The starting design is a 122-residue nanobody against 6,7-dimethyl-8-ribityllumazine synthase from Bacteroidota.

Target sequence: MATSLKNLSSTNLKVGKAAKKFSIGLVVADWNPEITHSMRDAAIDFLKAQGLKATQITCVPVPGTFELPLAAQWMAEQKKIDAVIAIGCVIQGETRHFDFICSACAQGITEVGLKTNKPIIFGVLTTDNLKQAKERAGGKHGNKGIEAADTALKMLLLKDSSALK

Starting nanobody: QVQLQESGGGSVQAGGSLTLSCAASGYNFIFFATGWFRQAPGKENEGVAAISSISGSTTYADSVKGRFTISRDNAKDTVYLRMNSLKPEDTAIYYCASGNVFTLKPEKYDYWGQGTQVTVSS

Numbering runs sequentially along each chain and follows no antibody scheme. All structures and outcomes here are computed predictions, with no laboratory measurement behind them.

CDR3 lies against a target helix: V101 packs on D41 and I44, while K108 and D110 form salt bridges with D45 and K48. The binder's N100 rests on I44 and A54 and hydrogen-bonds to K48 and the backbone of A54 and I57. Its F32 and Y111 cover target A54 and T55, and D110 also touches A54. Along the adjoining target strand, F31 of CDR1 meets T58 and V60, and I54 of CDR2 meets V60 and P61.

Each candidate is built on and compared with the template, the best design so far. Mutations always refer to the binder.

## Candidate 1

With N28F+F32D+D110E, the nanobody is predicted to bind far more weakly than the template. In the template, N28 grazes target K80, F32 covers A54 and T55, and D110 pairs with K48. The candidate has no reliable pose. Replacing an aromatic ring with a charge and lengthening the acid could both hurt, but their effects cannot be separated.

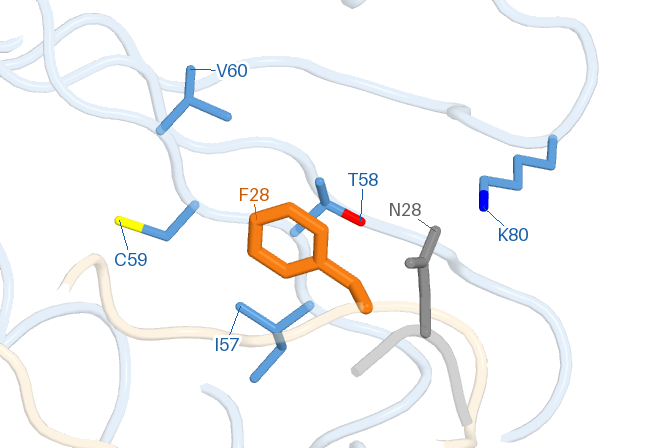
N28F near target I57, T58, C59, V60 and K80, with the old side chain in gray, the new one in orange and target residues in blue. Only one of the repeated predictions is pictured each time, with dashes for its possible hydrogen bonds; the text counts only contacts that most of the models share.

## Candidate 2

For F31W+F32I+D110S, the computed verdict is a severely impaired binder. Its placement is too uncertain to read new contacts. The mutations reshape both CDR1 rings that lie on the target and remove the charge facing K48, any of which might matter.

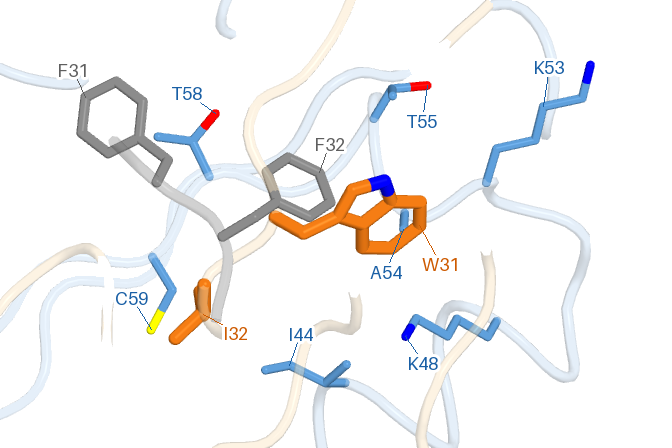
F32I and F31W laid onto the template's pose, with target I44, K48, K53, A54, T55, T58 and C59.

## Candidate 3

Given S57R, the nanobody is expected to bind about as strongly as before. Neither serine nor arginine at this CDR2 position keeps contact with the target, so the added charge apparently finds no partner. The template keeps S57.

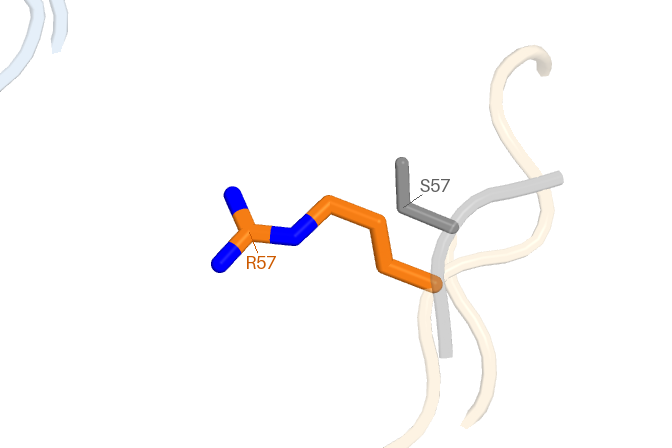
S57R, with no target residue close enough to be drawn.

## Candidate 4

N28D+N100Y+D110N is a large loss for predicted binding. No dependable pose emerges. Tyrosine may be too bulky where N100 sits against target I44 and A54, and asparagine at 110 cannot form a salt bridge with K48. Neither explanation is tested separately here.

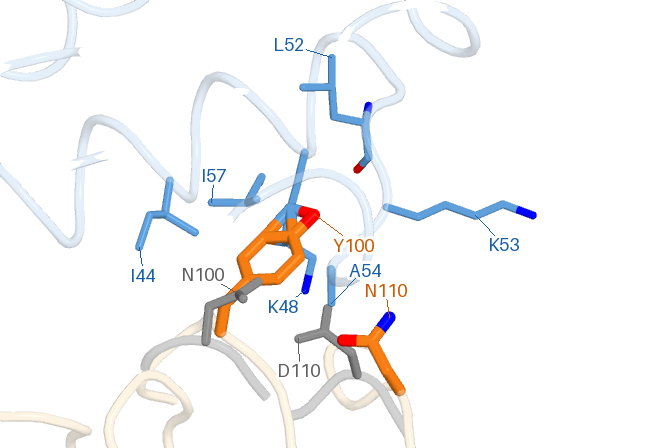
N100Y and D110N with target I44, K48, L52, K53, A54 and I57.

## Candidate 5

Versus the template, D110I is predicted to be much the weaker binder. This mutation alone leaves the nanobody without a convincing pose. Isoleucine could in principle pack on target A54, but it offers K48 no countercharge. The lost salt bridge is the likely cause, and it may also contribute to the earlier losses involving position 110.

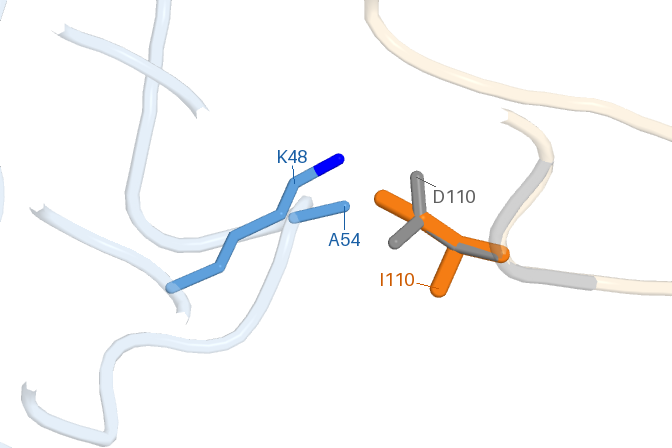
D110I laid onto the template's pose, beside target K48 and A54.

## Candidate 6

The binder is changed by N100L, with essentially no net effect on modelled binding. Leucine gives up the hydrogen bonds to target K48 and the backbone, and packs on I44, A54 and I57. Next door, V101 loses contact with D41. Hydrophobic packing plausibly makes up for the polar bonds. The starting design remains the template.

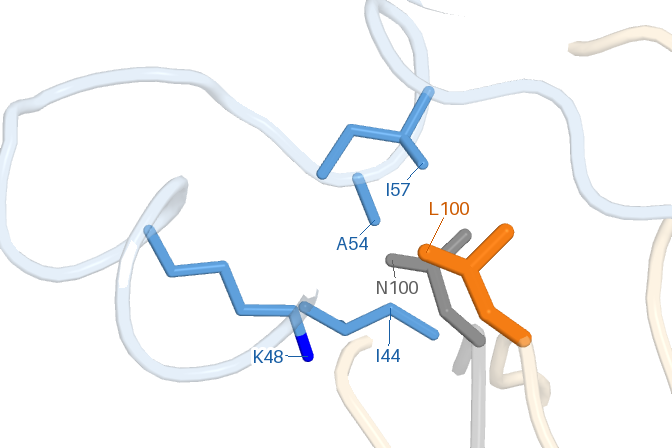
N100L among target I44, K48, A54 and I57.

## Candidate 7

With F102G, the nanobody is predicted to bind more strongly than the template. Neither residue at this CDR3 position makes lasting contact with the target, so direct contacts do not explain the gain. The neighbouring V101 shifts its packing from target D41 to R40, which suggests that glycine lets the loop settle differently. This candidate becomes the template.

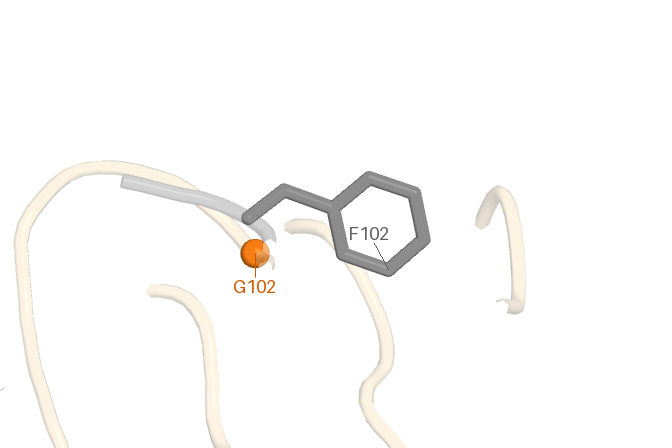
F102G, with no target residue near enough to be shown.

## Candidate 8

For N100L on the new template, the computed verdict is a roughly equivalent binder. Here asparagine already packs on target I44, A54 and I57, and leucine keeps those contacts while dropping the hydrogen bonds. The site seems to accept either a polar or a hydrophobic side chain of this size. N100 stays for now.

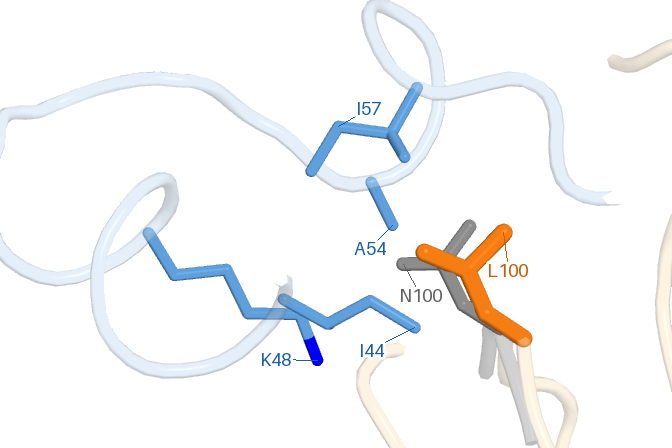
N100L in the G102 background, with target I44, K48, A54 and I57.

## Candidate 9

Given S55Y+N100L+K108R, the nanobody is expected to bind more strongly. In CDR2, Y55 packs on target P61, where serine had no steady contact. L100 makes the same exchange as before. K108 paired only with target D45, whereas R108 forms salt bridges with both D41 and D45 and also packs on D41.

Aromatic rings stack well on proline, and arginine's broad charged group can span acids one helical turn apart. Since N100L alone is neutral on this template, the gain probably comes from one or both of the other mutations. All three pass into the new template.

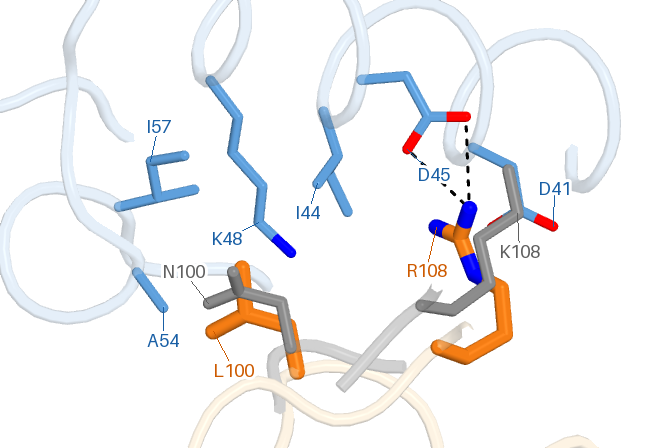
N100L and K108R with target D41, I44, D45, K48, A54 and I57.

## Candidate 10

F32W+R108F+D110E is a heavy loss for predicted binding. The candidate cannot be placed with confidence. Phenylalanine removes the charge facing target D41 and D45, and tryptophan adds bulk over A54 and T55. Glutamate keeps the charge facing K48 but may overreach, though it is never tried alone.

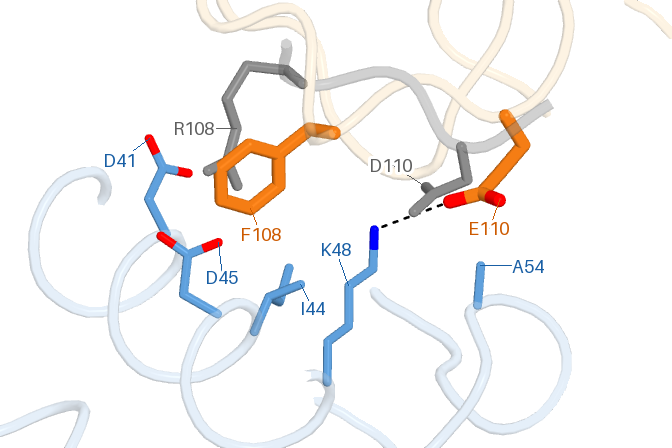
R108F and D110E with target D41, I44, D45, K48 and A54.

## Candidate 11

Versus the template, F32W+D110N+Y111Q is predicted to be a far weaker binder. All three original side chains touch target A54, and the candidate has no trustworthy pose. Disturbing that shared patch while removing the salt bridge to K48 is a plausible cause, with no single mutation identifiable as responsible.

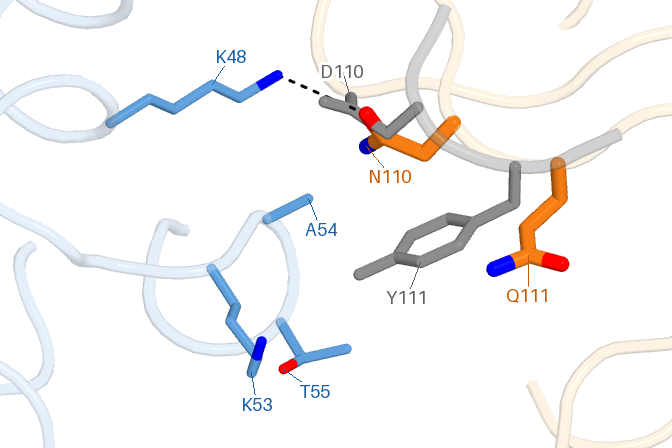
D110N and Y111Q with target K48, K53, A54 and T55.

## Candidate 12

The binder is changed by S53A+R108Y+D110N, and what follows for modelled binding is severe impairment. The pose is again unresolved. In the template, S53 of CDR2 only brushes target C59, while R108 and D110 supply every salt bridge to the helix. Losing both charges is the likelier explanation.

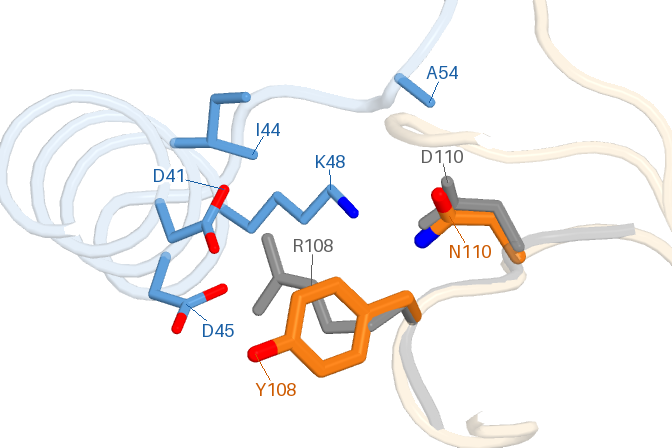
R108Y and D110N laid onto the template's pose, with target D41, I44, D45, K48 and A54.

## Candidate 13

With Y55V+L100N+Y111Q, the nanobody is predicted to bind far more weakly than the template. V55 no longer holds target P61, Q111 loses the tyrosine's contacts with A54 and T55, and binder F31 slips off V60. N100 regains its hydrogen bonds but does not pack on I44, and binder S53 gains a hydrogen bond to the backbone of target C59.

Asparagine and leucine at 100 were interchangeable earlier, so suspicion falls on the two lost tyrosines. The added hydrogen bonds apparently cannot replace their packing.

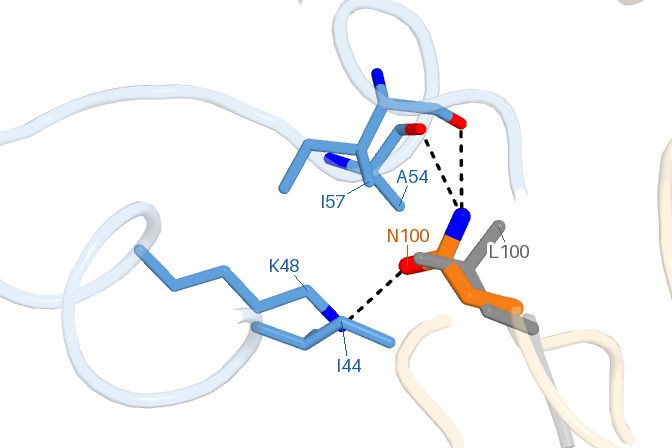
L100N with target I44, K48, A54 and I57.

## Candidate 14

For N28D, the computed verdict is a binder about equal to the template. N28 has no persistent contact here, and aspartate only skims target K80. The charges are complementary, but such a glancing contact at the rim probably adds little. The mutation is not kept.

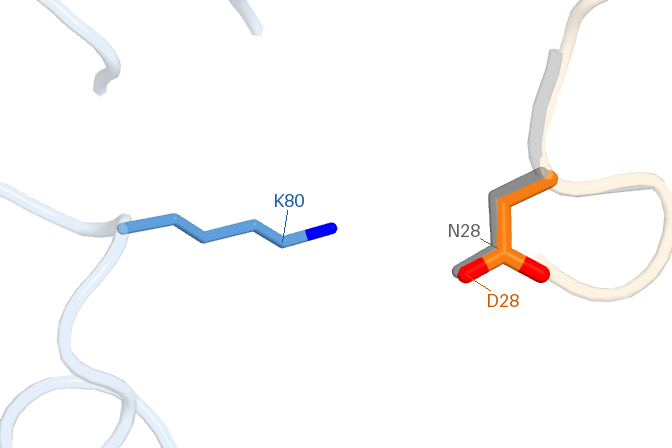
N28D near target K80.

## Candidate 15

Given F32W+I54F+R108H, the nanobody is expected to bind much less strongly. W32 still covers target A54 and T55, and binder F54 still meets V60 and P61. H108 packs on D41 but forms neither salt bridge, and Y111 loses its contact with A54. Histidine is shorter than arginine and mostly uncharged at neutral pH, so the missing bridges are the clearest suspect. Crowding by the larger rings may contribute too.

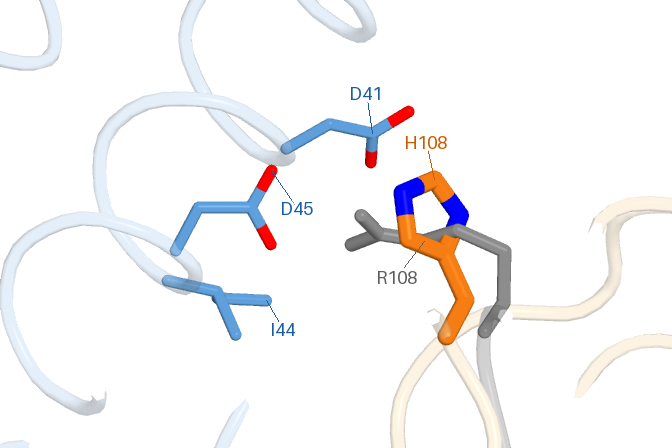
R108H with target D41, I44 and D45.

## The final design

The best design overall is candidate 9, which differs from the start by S55Y+N100L+F102G+K108R. It is predicted to bind far better than the starting nanobody, and its modelled interface is moderately confident.

Final nanobody: QVQLQESGGGSVQAGGSLTLSCAASGYNFIFFATGWFRQAPGKENEGVAAISSIYGSTTYADSVKGRFTISRDNAKDTVYLRMNSLKPEDTAIYYCASGLVGTLKPERYDYWGQGTQVTVSS

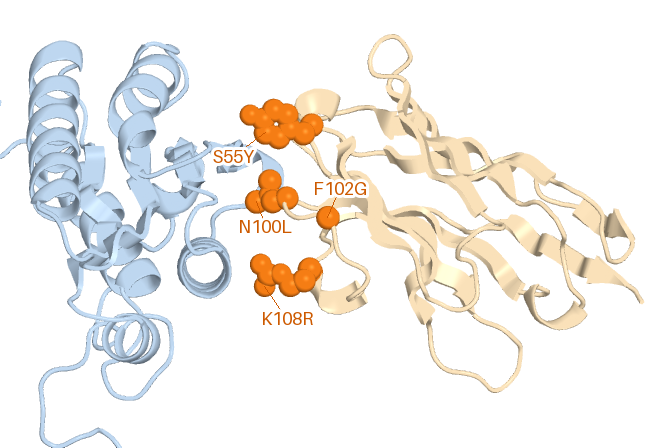
The final complex, with the target in pale blue, the binder in pale orange and the side chains that differ from the start as orange spheres.

## What this target wants

The predictions favor complementary charges along the target helix. Aspartate at binder position 110, facing K48, has the firmest support: every candidate that replaces it fares far worse, including one with no other mutation. Position 108 appears best served by arginine, which reaches both D41 and D45, although its evidence comes only from combined mutations.

Beside these charges, the predictions favor aromatic and aliphatic packing. Binder F32 and Y111 cover target A54 and T55, while F31, I54 and Y55 line the strand at T58, V60 and P61. None of these is tested alone. Position 100 takes leucine or asparagine against I44, A54 and I57, and glycine is preferred to phenylalanine at 102, with V101 resting on R40.

The changes to avoid are removing either charge, trading the contacting rings for smaller or polar residues, and assuming a larger ring will help, since tryptophan at 31 or 32 appears only in much poorer candidates. The peripheral charges tried at binder positions 28 and 57 bring no predicted benefit.